The target was a FeoA-like domain-containing protein from Synechococcales, of a family associated with ferrous iron transport; the sequence used may be a single domain of it.

Target sequence: MQAALNQDMNLAEAPLDQPLELLSLPSRPSLESRLRAMGVKPGCHLVVMRRGRPGGILHLRMGLLDFMLRRADAAQMEALPLSQNRVEALPDT

Starting binder, a 63-residue minibinder: ESAAAFYERAAAGELSAAELRSFRRDWDRAFERGIDAELWPARRLPDGSLIPLSPDFPLEDDQ

Predicted starting complex, target first:
């Protein structure tokens, strides 16, 4: 039984061009503060626009804001696909 | 020109087309090179242009 153990999706591994709801922020306080000051916080909606190679950078978009984030920091930020997060998802899976 | 003056002009819509193209080129190059530019936020206009935003200032929109 392939259990759905993929409950933890992080921004570094997220599919491109897919709306996501952010669930957590990185633990480093200065980075967390900067993200919150930009409105990037749990509950916000993000899209990964481009993903660099491992050890590199993500290009993220929240509304009209574009910004960059190291993949290592993005790996601490959990997120869910908005389509997977919808209650109206087909009940038969 | 200082960084503060540059971002003030950007917010006032006073950057030239050449300055905006240079910013976009540098922004995209930083992504390609994997350089940590401390978030490097930009406002995206409907036509796809990027307007620089100051990375240093979390706004205290208190009042």
């Amino acid at each position: 039984m392939q259990a759905a153990l993929n409950q933890d999706m992080n921004l570094a591994e997220a599919p491109l061009d897919q709306p996501l709801e952010l669930l957590s922020l990185p633990s480093r306080p200065s980075l967390e503060s900067r993200l919150r000051a930009m409105g990037v916080k749990p509950g916000c909606h993000l899209v990964v626009m481009r993903r660099g190679r491992p050890g590199g950078i993500l290009h993220l978009r929240m509304g009209l804001l574009d910004f960059m984030l190291r993949r290592a920091d993005a790996a601490q930020m959990e997120a869910l696909p908005l389509s997977q997060n919808r209650v109206e998802a087909l009940p038969d899976t | 020109e200082s960084a503060a003056a540059f971002y003030e002009r950007a917010a006032a819509g006073e950057l030239s087309a050449a300055e905006l193209r240079s910013f976009r080129r540098d922004w995209d190059r930083a992504f390609e090179r994997g350089i940590d530019a401390e978030l490097w936020p930009a406002r995206r206009l409907p036509d796809g242009s990027l307007i620089p935003l100051s990375p240093d200032f979390p706004l205290e929109d208190d009042q």

The site combined a helical patch (Leu31, Arg34, Leu35, Met38) with strands bearing Arg50, Ile57, His59 and the run from Leu65 to Arg70. The starting binder met it with its second helix, a loop and a strand. Every structure and binding verdict here is a prediction from a modeled interface, and nothing was measured. Each mutant was made from the best design so far, the incumbent, and compared with it.

## Mutant 1

I'd call Asp28→Tyr with Ala42→Met a heavy loser in predicted binding. The complex could not be modeled reliably. Binder Asp28, in the second helix, had formed a salt bridge with target Arg50, which neutral tyrosine cannot do. Ala42, in the first strand, had hydrogen-bonded backbone to backbone with target Asp66. Either change could have been responsible, and both were dropped.

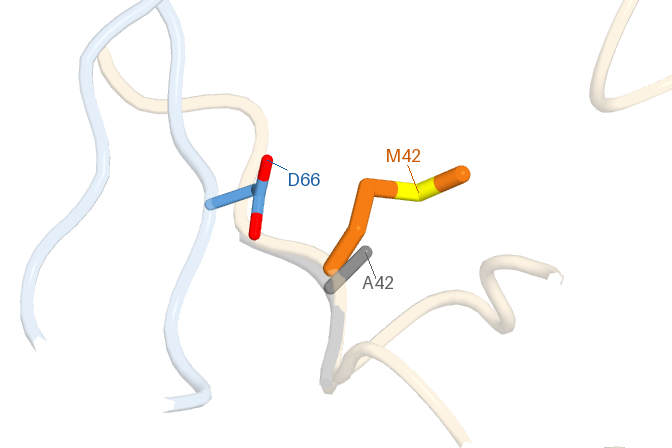
Ala42→Met beside target Asp66, with the old side chain gray, the new one orange and target residues blue. Only one of the repeated predictions is pictured each time, with dashes for its possible hydrogen bonds; some don't hold up in repeat predictions, and the text doesn't count them.

## Mutant 2

The Leu39→Tyr, Leu50→Met mutant underperformed the incumbent in predicted binding. The binder's loop residue Leu39 had nestled among target Leu31, Arg34, Leu35 and Met38. Tyrosine reached Phe67 but lost Leu31 and a backbone hydrogen bond to Met68, perhaps because the ring fitted this patch poorly. Binder Met50 still touched target Asp66, though its share in the result was unknown.

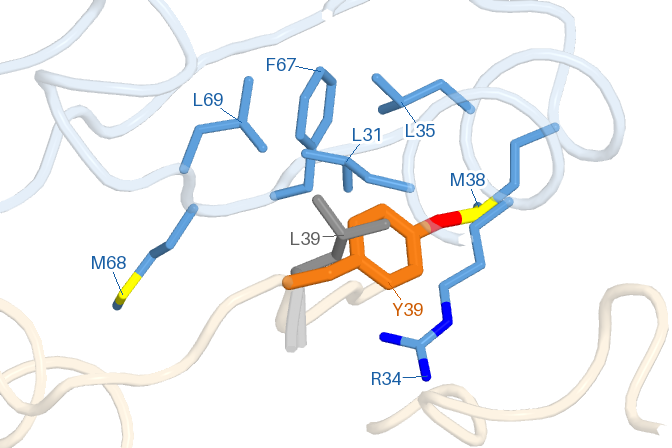
Leu39→Tyr among target Leu31, Arg34, Leu35, Met38, Phe67 and Met68.

## Mutant 3

Carrying Asp28→Leu and Phe31→Lys, the binder was predicted to be severely impaired relative to the incumbent. No trustworthy pose emerged. Its helical Phe31 had covered a broad target surface, including Arg50, Arg51, Ile57, His59 and Met68. The pair removed that ring and the Arg50 salt bridge while adding positive charge near arginines, any of which might have hurt.

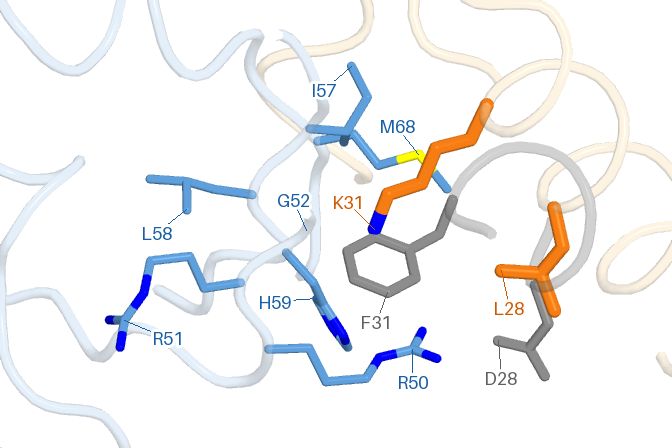
Phe31→Lys and Asp28→Leu, laid onto the earlier pose, near target Arg50, Ile57, His59 and Met68.

## Mutant 4

I'd call Leu39→Arg with Arg44→Ile a loser by a wide predicted margin. The model found no dependable placement. Binder Arg39 would have brought charge into a largely nonpolar patch beside target Arg34. In the binder's first strand, isoleucine could not replace Arg44's salt bridge to target Asp66. The two effects could not be separated.

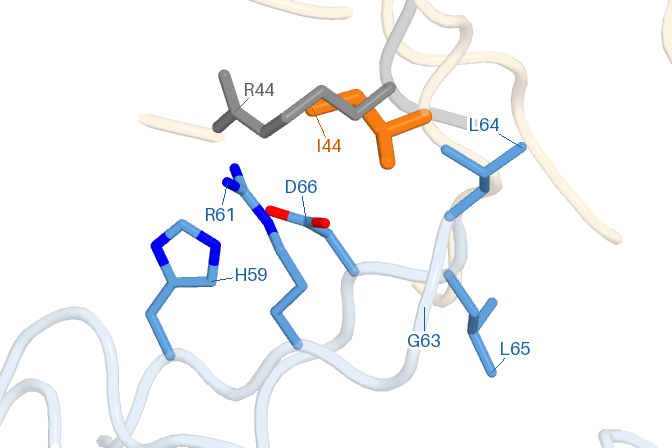
Arg44→Ile near target Arg61, Leu64 and Asp66.

## Mutant 5

With Glu38→Asp and Ala42→Leu, modeled binding fell short of the incumbent's. The shorter acid in the binder's loop kept its salt bridge to target Arg34 and added a hydrogen bond involving the backbone. Leu42 kept its backbone bond to target Asp66, but binder Trp27 and Leu50 both lost touch with that residue. I suspected crowding by the leucine, though it was not tested alone.

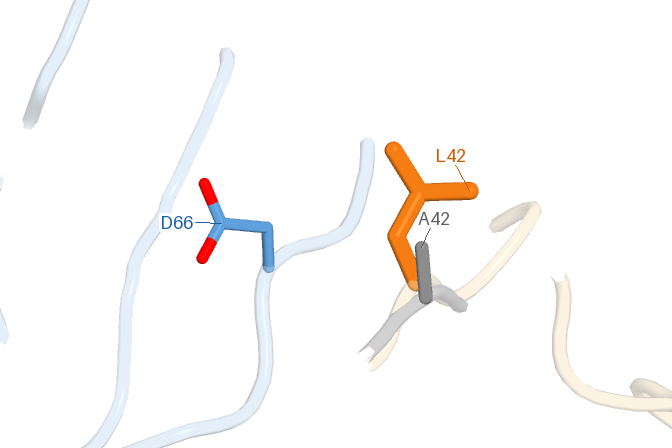
Ala42→Leu beside target Asp66.

## Mutant 6

Carrying Trp27→Lys and Arg43→Asp, the binder was greatly weakened in predicted binding. Its position on the target became uncertain. Trp27, in the binder's second helix, had lain against target His59, Asp66, Phe67 and Met68, whereas Arg43 only grazed target Leu64. Losing the broad indole ring seemed the likelier cause.

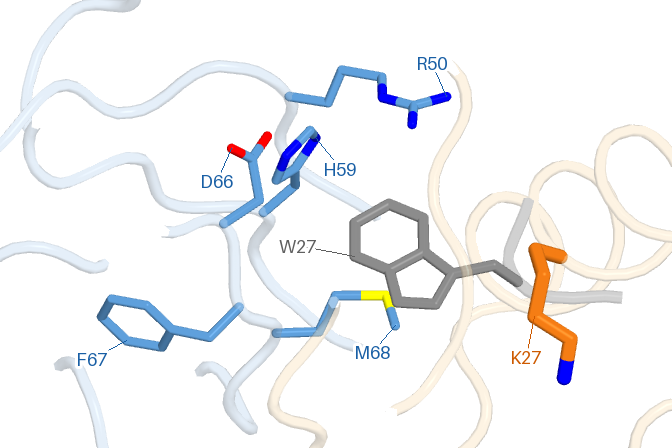
Trp27→Lys near target His59, Asp66, Phe67 and Met68.

## Mutant 7

I'd call Pro41→Ser a winner for predicted binding. Proline, in the binder's first strand, had only brushed the target, while serine settled against target Phe67. Binder Ile35 gained contact with target Ile57, and binder Ile35 and Ala37 gained backbone hydrogen bonds to target Arg70. In exchange, binder Phe31 lost target Leu58, and Leu39 lost its backbone bond to target Met68. Removing proline's rigid ring may have let the strand and preceding loop reseat. This mutant became the incumbent, and Ser41 was carried forward.

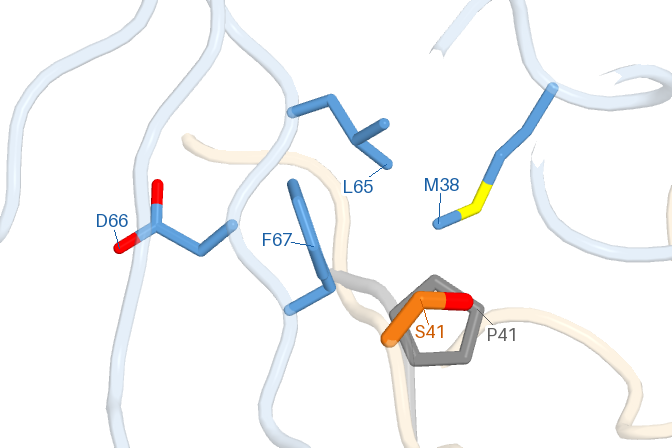
Pro41→Ser beside target Met38, Leu65, Asp66 and Phe67.

## Mutant 8

The Ala42→Pro mutant badly underperformed the new incumbent in computed binding. No credible complex was obtained. Proline lacks an amide hydrogen and restricts the backbone, so it probably disrupted the strand pairing between binder Ala42 and target Asp66.

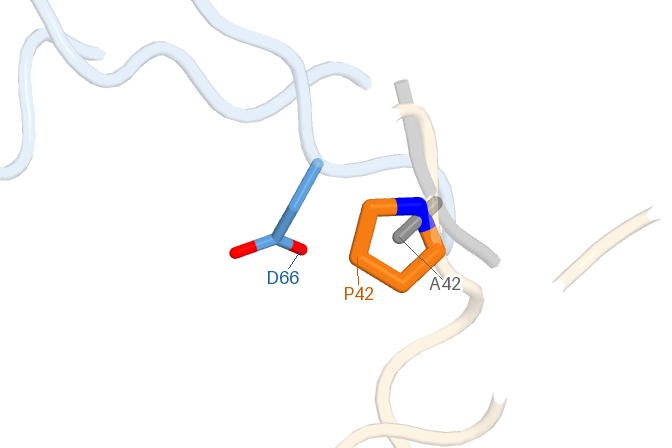
Ala42→Pro beside target Asp66.

## Mutant 9

Carrying Ala30→Leu, the binder was impaired in modeled binding. Both side chains merely skimmed target Ile57 and Met68 from the second helix. The binder's loop shifted, however: Ile35, Ala37 and Glu38 lost interactions with target Ile57, Arg70 and Ser30 respectively, while Asp36 gained a backbone bond to Arg70. The extra bulk may have displaced the loop without adding useful packing.

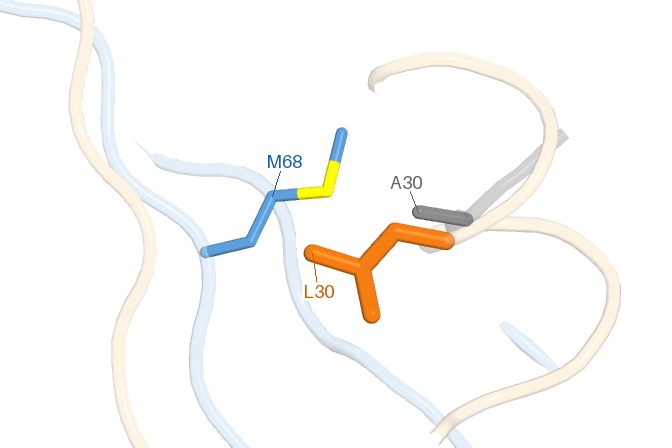
Ala30→Leu near target Met68.

## Mutant 10

I'd call Phe31→Asp a major predicted loser. The binder had no convincing pose. Although target Arg50 and Arg51 lay nearby, an acid could not stand in for the ring that covered Ile57, His59 and Met68. This single change suggested a need for a large nonpolar surface, consistent with the earlier lysine mutant.

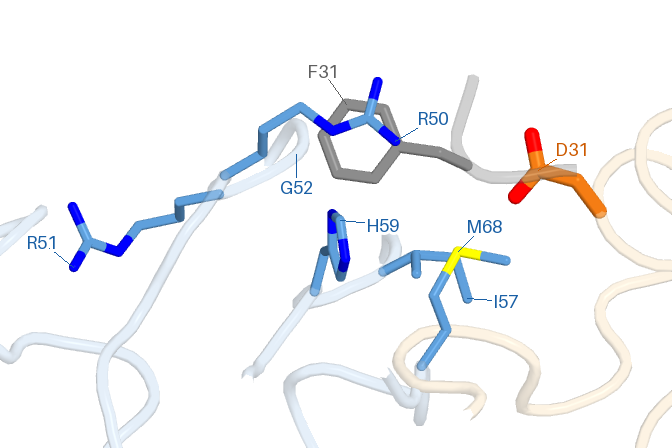
Phe31→Asp, laid onto the earlier pose, near target Arg50, Arg51, Ile57, His59 and Met68.

## Mutant 11

The Glu32→Lys mutant roughly paralleled the incumbent in predicted binding. Glu32, in the binder's second helix, had made a backbone hydrogen bond to target Arg53, and lysine made no lasting contact. That bond apparently mattered little. The incumbent stayed.

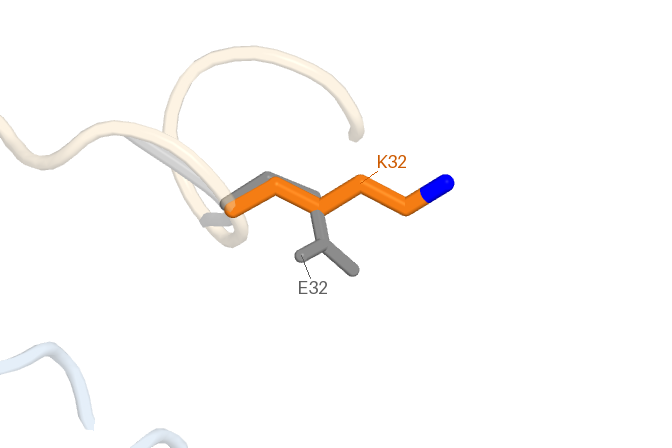
Glu32→Lys, with no target residue close enough to be drawn.

## Mutant 12

Carrying Ala42→Val, the binder was predicted to bind less well than the incumbent. Valine kept the backbone bond to target Asp66 and also pressed against it, but binder Leu50 lost its contact with Asp66, and Trp40 its packing against target Met68. As with leucine here, a larger side chain seemed to push neighbors off the target.

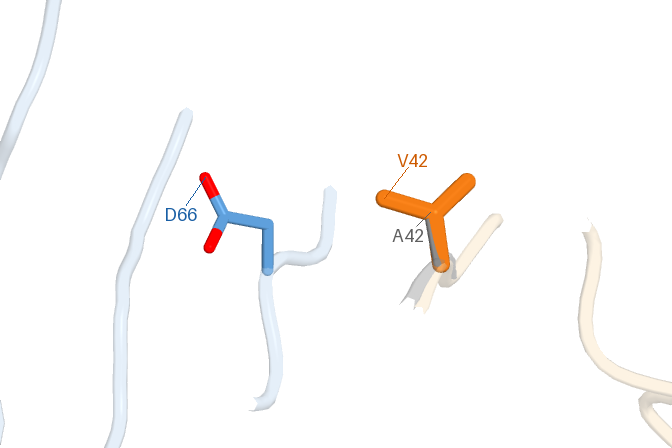
Ala42→Val beside target Asp66.

## Mutant 13

I'd call Trp27→His with Ser41→Ile a loser, with a large predicted drop. The smaller ring of binder His27 touched target His59 and Met68 but gave up Asp66 and Phe67. Binder Ile41 leaned on target Met38 and Leu65 instead of Phe67. Both positions thus left Phe67, a plausible cost that I could not divide between them.

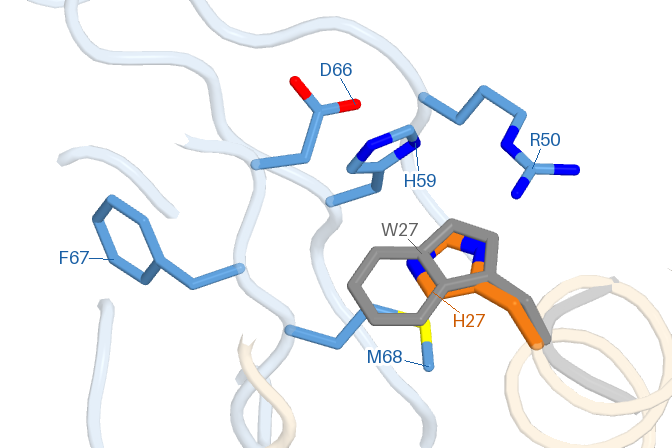
Trp27→His near target His59, Asp66, Phe67 and Met68.

## Mutant 14

With Asp28→Phe and Ala37→Gln, computed binding trailed far behind the incumbent's. Binder Phe28 rested against target Arg50 in place of the salt bridge. Gln37, in the binder's loop, kept the backbone bond to target Arg70, while binder Trp40 lost its packing against target Met68. The missing charge pair was my leading suspect.

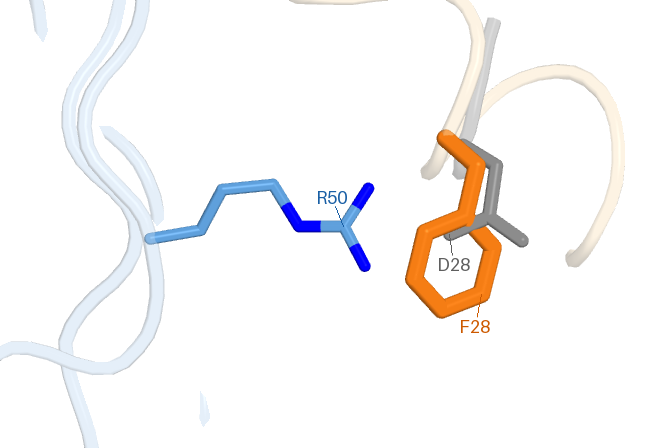
Asp28→Phe beside target Arg50.

## Mutant 15

Carrying Phe57→Met, the binder was essentially unchanged in predicted binding. Neither residue at this binder loop position held a consistent contact with the target, which probably explained the tolerance. The change was not kept.

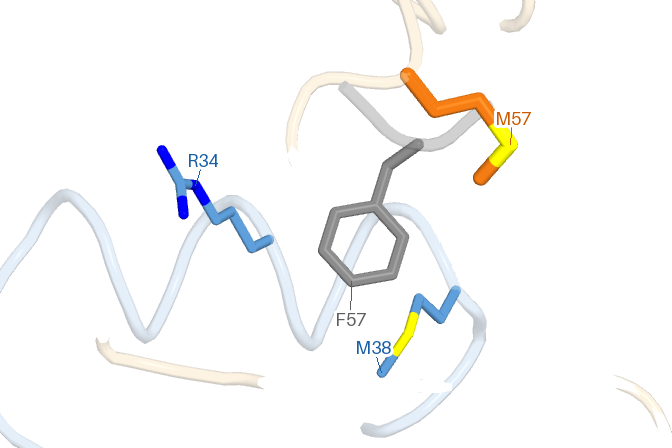
Phe57→Met near target Arg34 and Met38.

## Mutant 16

I'd call Glu38→Trp a loser for modeled binding. In this incumbent, binder Glu38 had formed a salt bridge with target Arg28, hydrogen-bonded to Ser30 and touched Leu31. Tryptophan traded these for contact with target Arg34. Binder Ile35 and Ala37 also lost their bonds to target Arg70, and Leu39 came away from target Leu31. The acid appeared to help hold the whole loop in place.

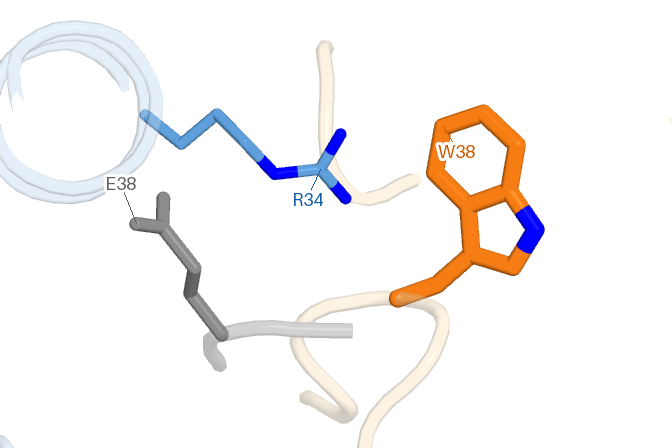
Glu38→Trp beside target Arg34, with the old binder laid onto the new pose.

## Mutant 17

The Asp28→Pro, Arg43→Leu mutant heavily underperformed the incumbent in predicted binding. No reliable arrangement was found. Proline removed the charge facing target Arg50 and could also have distorted the binder's helix. Binder Arg43 had scarcely met the target, though a contribution from its replacement could not be excluded.

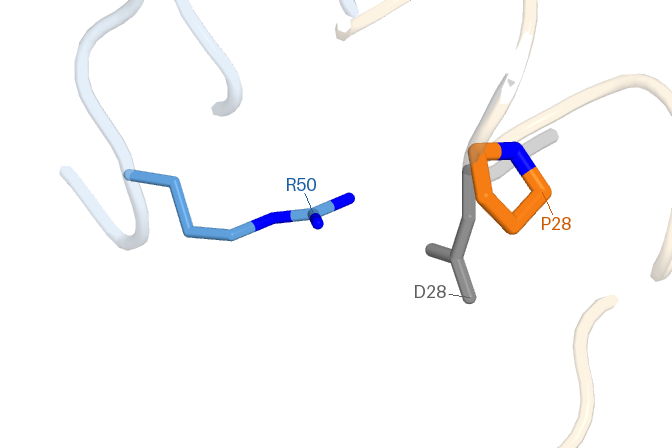
Asp28→Pro beside target Arg50.

## Mutant 18

Carrying Ile35→Trp and Arg44→Glu, the binder was sharply impaired in computed binding. Binder Glu44 paired with target Arg61, relieving a like-charge contact, but now faced the acidic Asp66 that had been Arg44's partner. In the binder's loop, Trp35 only grazed target Ile57, losing Met68 and the bond to Arg70; Ala37 lost its Arg70 bond too. New salt bridges from binder Asp36 and Asp56 to target Arg70 and Arg34, respectively, evidently did not compensate.

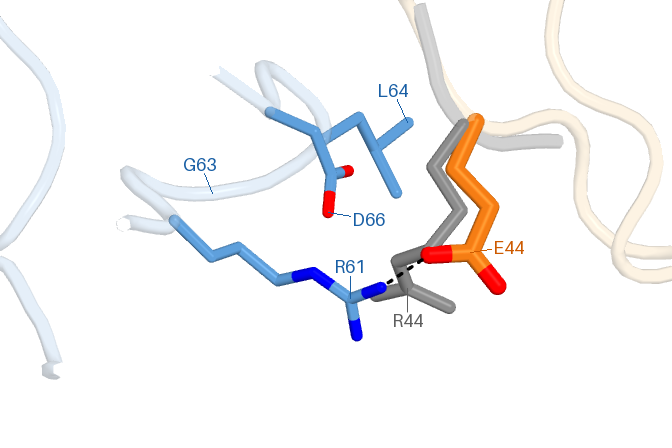
Arg44→Glu among target Arg61, Gly63, Leu64 and Asp66.

## Mutant 19

I'd call Trp40→Leu with Pro58→Arg a predicted winner. Leu40, in the binder's first strand, kept both the backbone bond and the packing with target Met68. Binder Arg58, like the proline before it, hardly reached target Ala37. The gains lay elsewhere: binder Leu59 bonded backbone to backbone with target Ala37, Asp36 made a backbone bond to target Arg70, and Arg44 met the side of target Leu64. Replacing proline may have freed the later loop, but neither change was isolated. Both were kept.

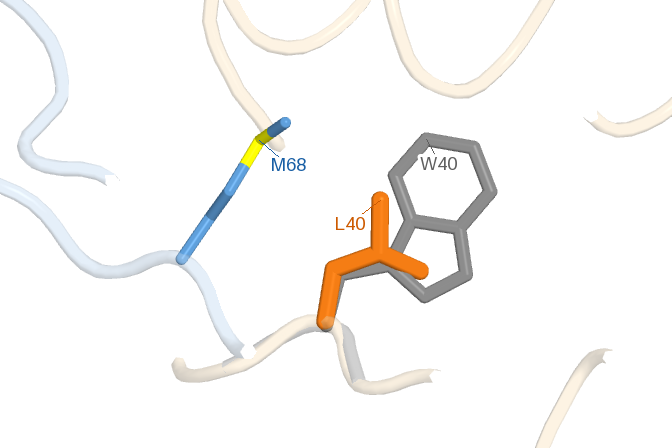
Trp40→Leu beside target Met68.

## The resulting design

The best design overall carried Trp40→Leu, Pro41→Ser and Pro58→Arg. It had a confidently modeled interface and was predicted to bind far better than the starting binder.

Final sequence: ESAAAFYERAAAGELSAAELRSFRRDWDRAFERGIDAELLSARRLPDGSLIPLSPDFRLEDDQ

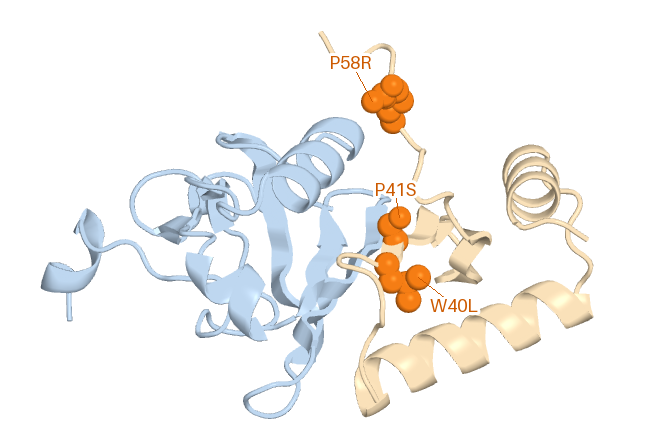
The final complex, with the target pale blue, the binder pale orange and side chains differing from the start as orange spheres.

## What the target wants

The predictions favored large aromatics on the binder's helix: Trp27 against target His59, Asp66, Phe67 and Met68, and Phe31 across Arg50, Ile57, His59 and Met68. They also favored an acid at binder position 28 facing target Arg50. Only Phe31 among these was tested alone, so the other preferences were less certain.

In the binder's loop, the favored pattern was Ile35 against target Ile57, backbone bonds from positions 35 to 37 to target Arg70, Glu38 near target Arg28 and Ser30, and Leu39 in the nonpolar helical patch.

Along the strand, the models favored backbone pairing of binder positions 40, 42 and 44 with target Met68, Asp66 and Leu64. Leucine sufficed at 40, small serine suited 41, alanine did best at 42, and Arg44 supplied a partner for Asp66. The binder's later loop added backbone bonds to target Arg34 and Ala37, while positions 32 and 57 tolerated the replacements tried.

The predictions argued against proline in the pairing strand, added bulk at binder positions 30, 38 and 42, and charge in place of Phe31. More tentatively, they disfavored charge at 27 or 39 and giving up the salt bridges at 28 and 44.